# Substitutions in a minibinder against a Knr4/Smi1-like protein

Our target was a Knr4/Smi1-like domain-containing protein from Bacillales.

Target sequence: MSLEKLKTILPVPAKTFGAGDIFQWKEAEKELGSKFPSDYKEFISTYGAGGVGGFLWIYSPFTCDENLNFFIRSKEENDAYFTSKQEFPEDFPRSLFPEENGLLPFAGTDNGDVLNWITSNDPENWSILVYDGRSGVSYEYKCSLVEFLYGVFSGNITCHLFPDDLLDIELEYIV

Starting binder: PSRRFRIMFAIGRLYRFVIPIEFLIRKFIERLEKGPMSPRERRLAKIAKRLLEIVEAIAKFLKAILRILRRRRR

Structure prediction before any mutation:
Amino acid sequence: MSLEKLKTILPVPAKTFGAGDIFQWKEAEKELGSKFPSDYKEFISTYGAGGVGGFLWIYSPFTCDENLNFFIRSKEENDAYFTSKQEFPEDFPRSLFPEENGLLPFAGTDNGDVLNWITSNDPENWSILVYDGRSGVSYEYKCSLVEFLYGVFSGNITCHLFPDDLLDIELEYIV
Amino acid sequence: PSRRFRIMFAIGRLYRFVIPIEFLIRKFIERLEKGPMSPRERRLAKIAKRLLEIVEAIAKFLKAILRILRRRRR
Repeated sequence: MSLEKLKTILPVPAKTFGAGDIFQWKEAEKELGSKFPSDYKEFISTYGAGGVGGFLWIYSPFTCDENLNFFIRSKEENDAYFTSKQEFPEDFPRSLFPEENGLLPFAGTDNGDVLNWITSNDPENWSILVYDGRSGVSYEYKCSLVEFLYGVFSGNITCHLFPDDLLDIELEYIV
Repeated sequence: PSRRFRIMFAIGRLYRFVIPIEFLIRKFIERLEKGPMSPRERRLAKIAKRLLEIVEAIAKFLKAILRILRRRRR
């Protein structure tokens, strides 16, 4: 799946925030202790941090907005997951990055869904897990970020946790 | 960030705050009803169910505001 296909349904905003440059990506990967998937880097370099349809908010390492900063938000989401796991391990069974197959949050919805990579040794093979913050119920998608966005917002992939009227939303990237 | 972004995100954060409360109340009720209940436990479950209804109503209201604020296709 190419970013060009996503651009046919999701216009690139006139101004972007937190798109990053090659030096910033090198520093972010050093801080993470891993490479990011290449399509995520392409997506953020093109769109920056923001919200798909004002619903699905995608974090960037390069924004000063703590609501959309990847490292701040990812840590907050995983700290919350960890706390829930300590009290309700049957409902929150997943490992957390950098543990093997650990979740690494990269986006969230207004409904409290959290989008994560299921991490492994090769970032190009990271798949996606979406969990419901209300119940811990989760669904896996064997695809990349760009594939997920295109599939869900074109109607080719059903994300069971997302609202019934998702395709009624005007598809713009809110920045 | 835009004013629209700030408003939508602020309401979304309130909704996300409500979610763990709703979950905890549900788990509390579930644990009480797992086995036989004393009269005190039945009263607690009834109170917790009423509290859950209030929390669900708040969550529904916040979601409705978010839905209004998002643009729709023509």

All the structures and effects we will discuss came from computation, and none from experiment.

## G12->K and R70->L

For our first mutant, G12->K with R70->L, binding to the target probably deteriorated. The binder's G12, in helix 1, had only grazed target D110, while its R70, in helix 2, had lain against target G54 and F55 and formed a salt bridge with D110. Leucine cannot make that bridge, and lysine needs far more room than glycine. The mutant could not be placed reliably on the target, and either substitution might have been responsible.

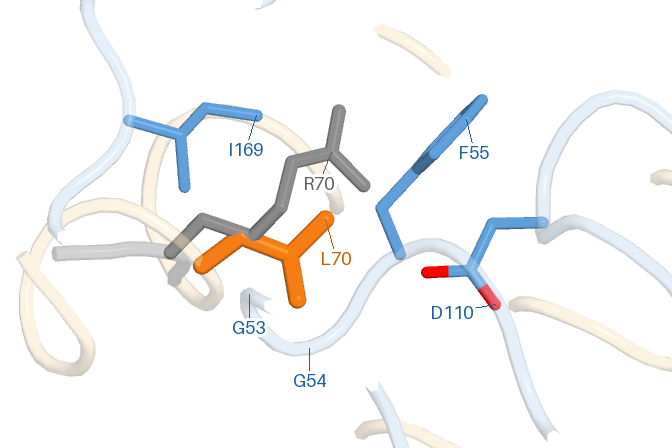
R70->L, overlaid on the earlier design's pose, near target G54, F55 and D110, with the old side chain gray, the new one orange and target residues blue. Dashes in these pictures mark polar contacts in a single prediction; the text follows the consensus of the predictions, so the two can differ.

## R73->H

The complex bearing R73->H was predicted to be looser than with the working design, still our starting binder. Near the end of helix 2, this arginine had rested on target D168 and E170 and hydrogen-bonded to the backbones of D168 and I169. Histidine is shorter and mostly uncharged, so it may have suited this acidic stretch less well, but we had no trustworthy pose to check.

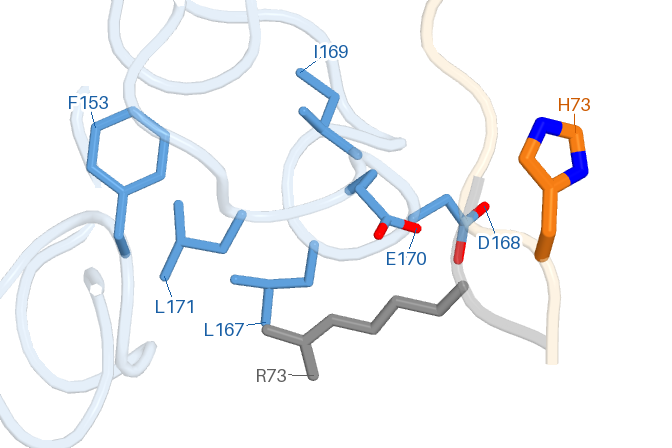
R73->H near target D168, I169 and E170.

## R26->K and R67->Y

Next we modeled R26->K with R67->Y, and the pair appeared to impair binding. In helix 1, lysine preserved a positive charge that had sat close to target R134. In helix 2, tyrosine removed the charge that had paired with target D165. The mutant's placement was uncertain, and we could not separate the two effects.

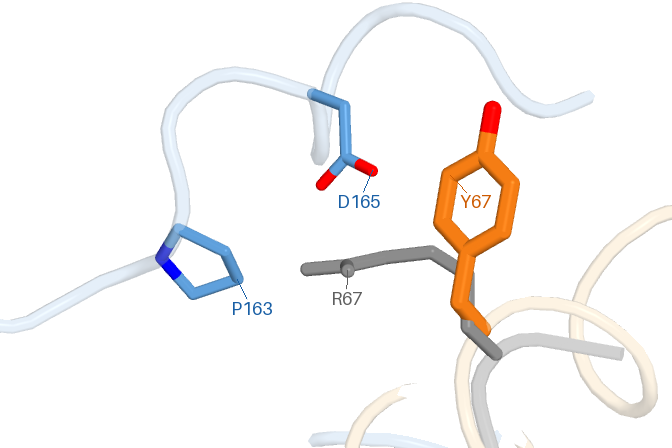
R67->Y near target P163 and D165.

## R70->E

Relative to the working design, R70->E made the predicted interaction weaker, again without a dependable pose. It put a negative charge where the binder's arginine had paired with target D110, so repulsion was a plausible cause.

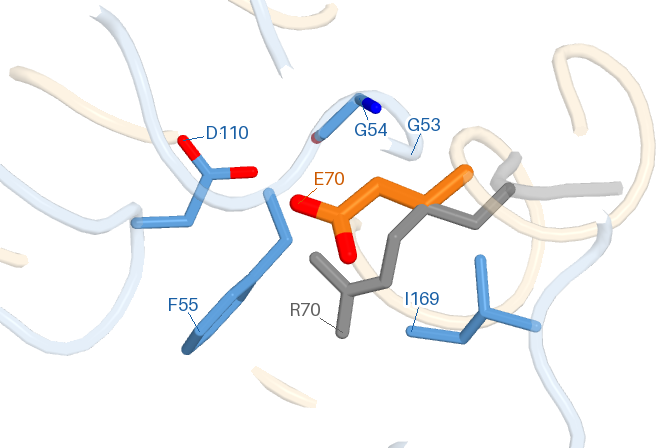
R70->E, overlaid on the earlier design's pose, near target G54, F55 and D110.

## R16->H and L66->R

With R16->H and L66->R, binding probably suffered. The binder's R16, in helix 1, had touched target G112 near the like-charged target R73, and its L66, in helix 2, had leaned on target D110. On paper, we had eased a repulsion and offered a salt bridge. Yet no convincing pose emerged, and the old contacts did not tell us why.

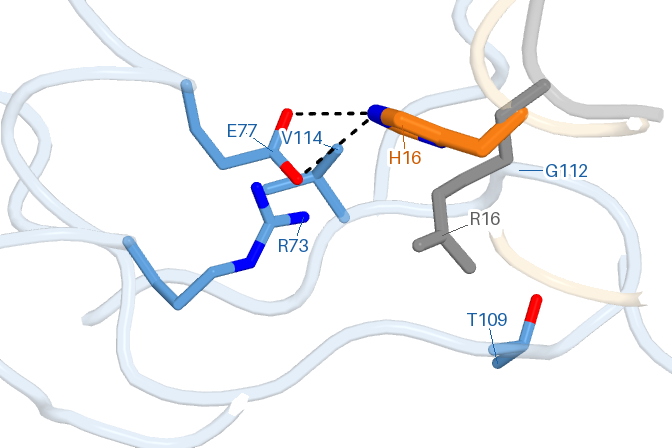
R16->H near target R73, E77 and G112.

## F9->T

The complex bearing F9->T was predicted to be much tighter than with the working design. Phenylalanine, in helix 1, had lain against target N67 and L68. Threonine kept those neighbors, reached target W57 and hydrogen-bonded to target D65 and N67.

The effects spread, too. The binder's M8 now met target W57, although the salt bridges from its R4 to target E172 and its R67 to target D165 disappeared. Perhaps a smaller side chain let the helix settle better against the target. We carried F9->T forward.

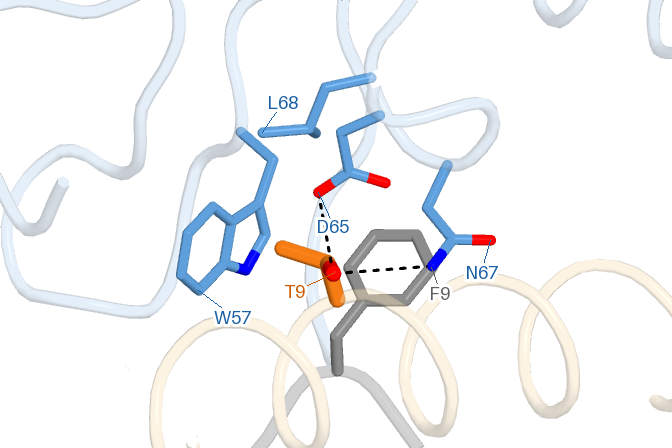
F9->T among target W57, D65, N67 and L68.

## F28->S and R73->H

We then modeled F28->S with R73->H, which appeared to leave binding unaffected. In helix 1, serine merely brushed target F88, as phenylalanine had. By now the binder's R73 only skimmed target E170 and E172, and histidine made no lasting contact. Notice that R73->H had been costly earlier, presumably because that arginine was then more engaged. We kept neither substitution.

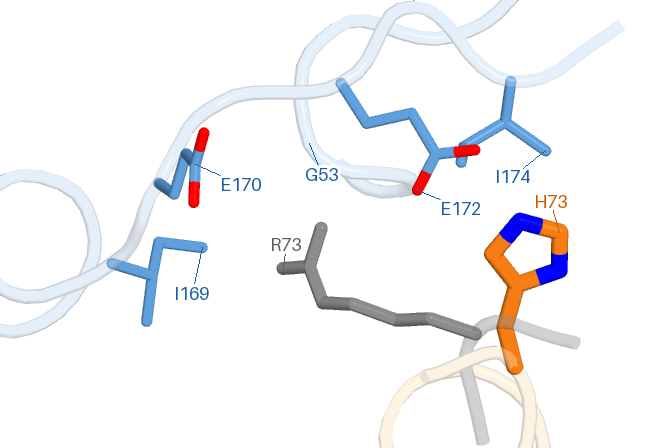
R73->H near target E170, E172 and I174.

## M8->H and R40->K

Relative to the working design, M8->H with R40->K strengthened the predicted interaction. Methionine, in helix 1, had rested on target G54 and W57. Histidine stayed against W57 and added hydrogen bonds to target D110 and the backbone of G54, as a ring with polar nitrogens can. Binder position 40, in helix 2, had no steady contact before or after. That made histidine the likelier contributor, but no mutant isolated it. Both substitutions joined the working design.

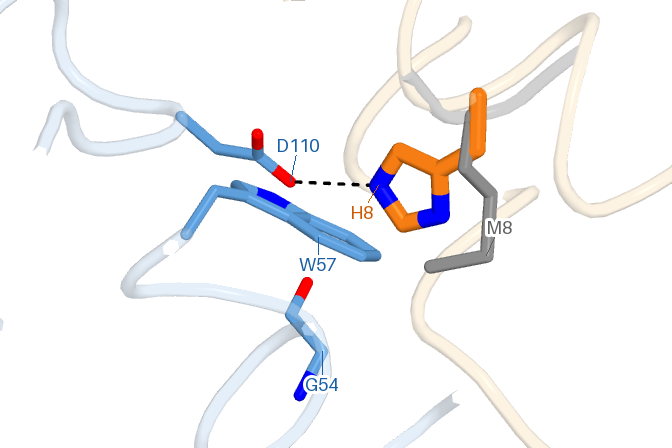
M8->H beside target G54, W57 and D110.

## R6->K and R72->A

For the mutant with R6->K and R72->A, binding probably persisted unchanged. Binder position 6, in helix 1, only grazed target N67 with either side chain, and position 72, in helix 2, made no sustained contact. The binder's R70 slipped off target F55, at no evident cost. Both sites seemed peripheral, and we kept the arginines.

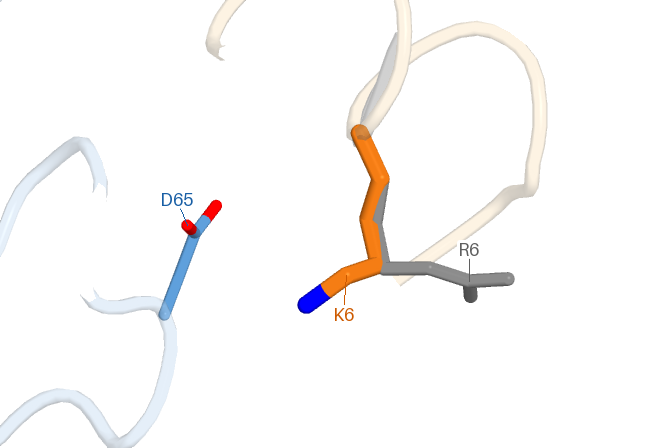
R6->K near target D65.

## F5->T and T9->V

The complex bearing F5->T and T9->V was likely no tighter or looser than with the working design. The binder's F5, early in helix 1, had covered target W57, L68, I174 and V175. Threonine lost L68 and I174 but hydrogen-bonded to the backbone of V175. Valine at binder position 9 kept the packing and gave up the hydrogen bonds. Meanwhile, the binder's R16 paired with target E77, so gains may have offset losses. We retained neither substitution.

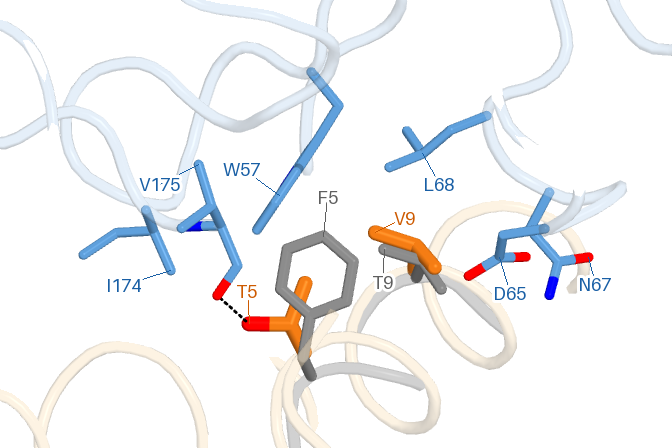
F5->T and T9->V among target W57, D65, N67, L68, I174 and V175.

## K63->H

Here we modeled K63->H, and it appeared to make no difference to binding. The lysine, in helix 2, had hydrogen-bonded to target N111, and histidine did the same. A hydrogen-bonding group seemed sufficient without a full charge. Lysine stayed in the working design.

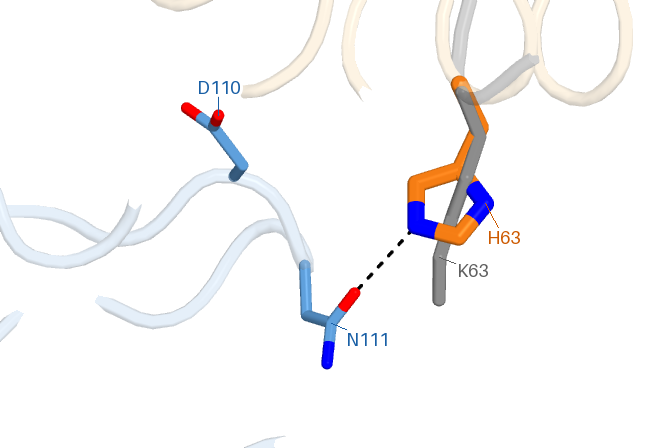
K63->H beside target D110 and N111.

## R16->L and K63->Y

Relative to the working design, R16->L with K63->Y made the predicted interaction neither stronger nor weaker. Leucine still touched target G108 and G112, shedding both the repulsion from target R73 and a hydrogen bond to the backbone of target T109. Tyrosine kept the bond to target N111 and also leaned against it. Elsewhere, the binder's Y15 and E22 lost their polar links to target R134. The trade seemed even, and we left both substitutions behind.

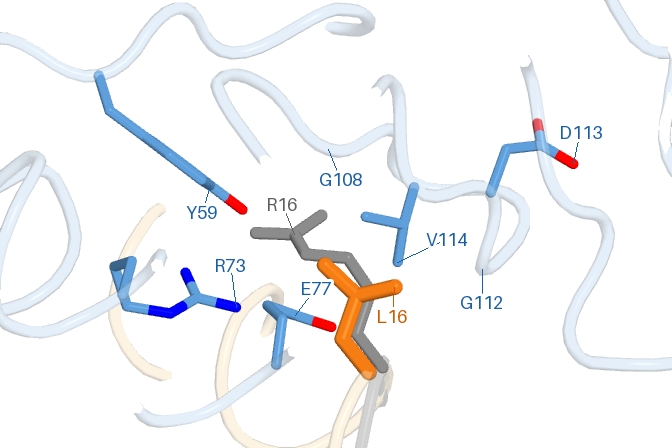
R16->L near target R73, E77, G108 and G112.

## F5->Y

For F5->Y, binding probably held steady. Tyrosine covered the same target residues as phenylalanine: W57, L68, I174 and V175. Its hydroxyl found no hydrogen-bonding partner on the target, which may be why it offered nothing extra. Phenylalanine remained.

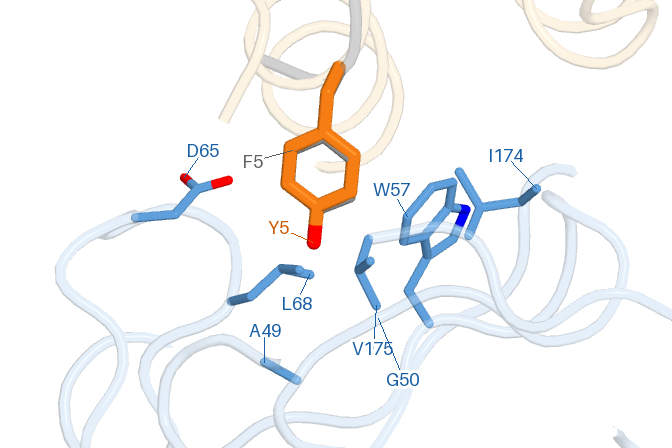
F5->Y among target W57, L68, I174 and V175.

## T9->V

With T9->V alone, the complex was likely as tight as with the working design. Valine has nearly the shape of threonine but no hydroxyl, so it sat against target W57, N67 and L68 without bonding to D65 or N67. What did that tell us about F9->T? Its large predicted gain probably owed more to a small, branched shape than to hydrogen bonds. We stayed with threonine.

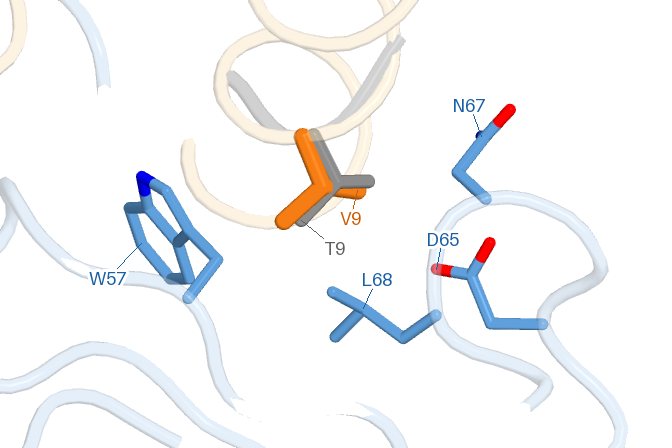
T9->V among target W57, D65, N67 and L68.

## P1->M and T9->V

We next modeled P1->M with T9->V, and binding appeared unaffected. Valine behaved as before. At the binder's N-terminus, methionine reached target F17, whereas proline had made no consistent contact. Proline had touched F17 in several other neutral mutants, though, so that contact seemed to be worth little. Neither substitution went forward.

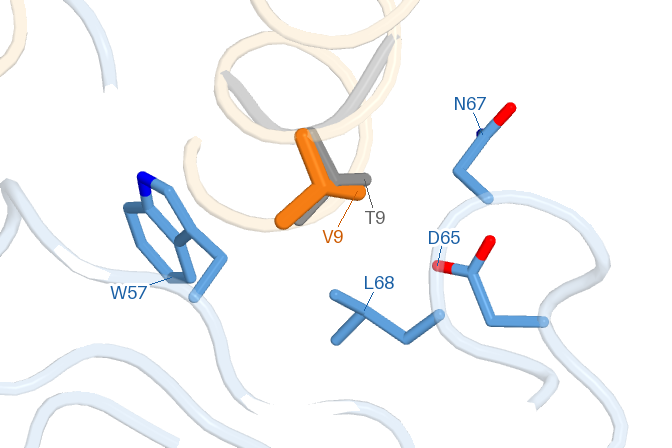
T9->V beside target W57, D65, N67 and L68.

## P20->Q

Relative to the working design, P20->Q made the predicted interaction stronger. The proline, within helix 1, had scarcely touched target G133, while the longer, polar glutamine hydrogen-bonded to target S84. One turn away, the binder's R16 left target G108, T109 and the like-charged R73, and formed a salt bridge with target E77. Proline also interrupts a helix's backbone hydrogen bonds, so removing it may have helped in itself. This mutant became the working design.

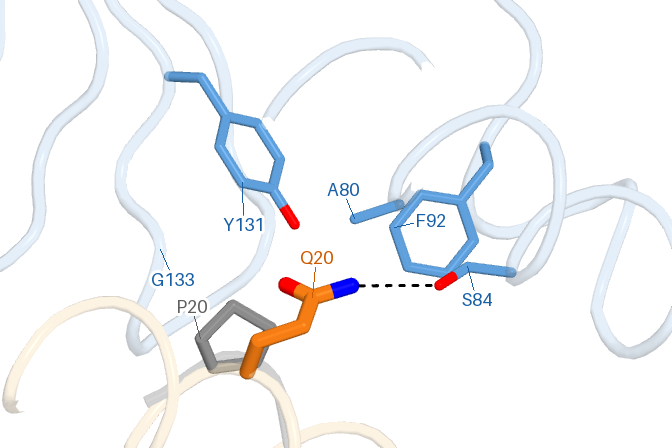
P20->Q near target A80, S84 and G133.

## R70->N

For R70->N, binding probably stayed as it was. The binder's arginine had by now been lying against target G54, F55 and L166, bonding to the backbone of G53 and pairing with D165. Asparagine kept only the G54 contact, and the contacts did not explain why so much could go for so little. Recall that R70->E had fared worse in the starting binder: perhaps adding a negative charge mattered more than losing a positive one, or the context had changed. We kept arginine.

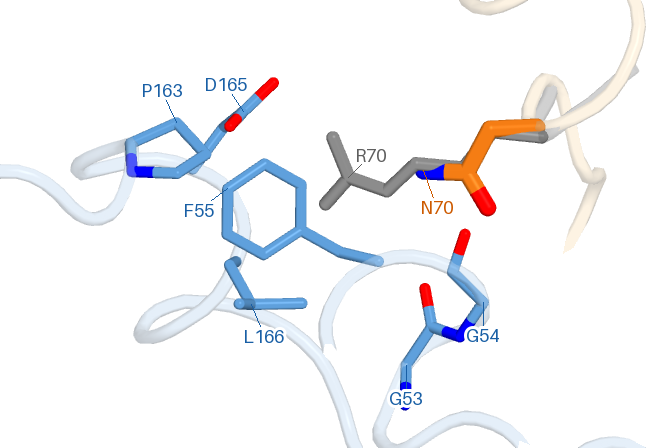
R70->N near target G53, G54, F55, D165 and L166.

## F5->I

The complex bearing F5->I was likely no different in strength from the working design's. Isoleucine held on to target W57 and I174 but lost G50, L68 and V175, while the binder's H8 came to rest against target D110. An aromatic ring was apparently dispensable here, and we did not adopt the substitution.

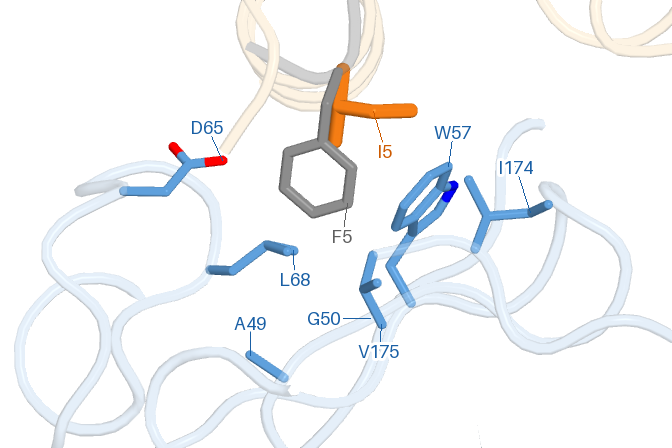
F5->I near target G50, W57, L68, I174 and V175.

## The resulting design and the target's preferences

Our best design combined M8->H, F9->T, P20->Q and R40->K. It had a confidently modeled interface and was predicted to bind far better than the starting binder.

Final binder: PSRRFRIHTAIGRLYRFVIQIEFLIRKFIERLEKGPMSPKERRLAKIAKRLLEIVEAIAKFLKAILRILRRRRR

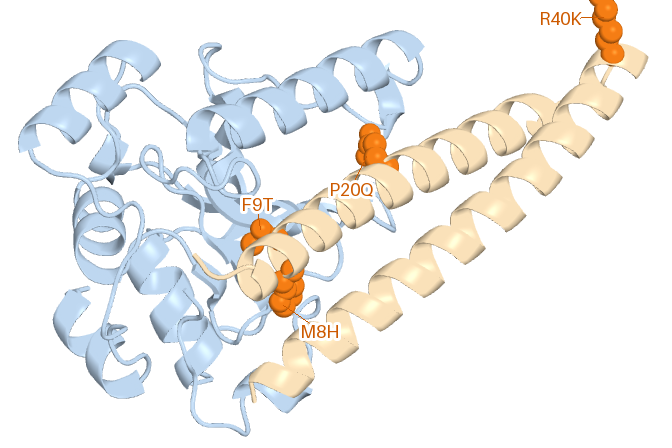
The whole final complex, with the target pale blue, the binder pale orange and the side chains that differ from the start as orange spheres.

So what did the predictions favor? Helix 1 carried most of the interface. Around target W57 and L68, they favored a small, branched threonine or valine at binder position 9, next to a more forgiving position 5, where phenylalanine, tyrosine and isoleucine all served. They also favored polar side chains that reached a partner: glutamine at binder position 20 for target S84 and, probably, histidine at position 8 for target D110.

Along the same helix, the binder's Y15 and I19 lay near target G112, and its F23 and L24 covered the aromatic patch of target F88 and F92. Its R13, R16, K27 and R31 paired with target E76, E77, D91 and E87, respectively. These contacts suggested hydrophobic packing flanked by positive charges, although none of these positions was tested on its own.

In helix 2, binder position 63 accepted lysine, histidine or tyrosine as a hydrogen-bonding partner for target N111, and position 70 accepted arginine or asparagine. The predictions argued against a bulky phenylalanine at binder position 9, a helix-interrupting proline at 20 and, at least in the starting binder, a glutamate at 70 facing the target's aspartates.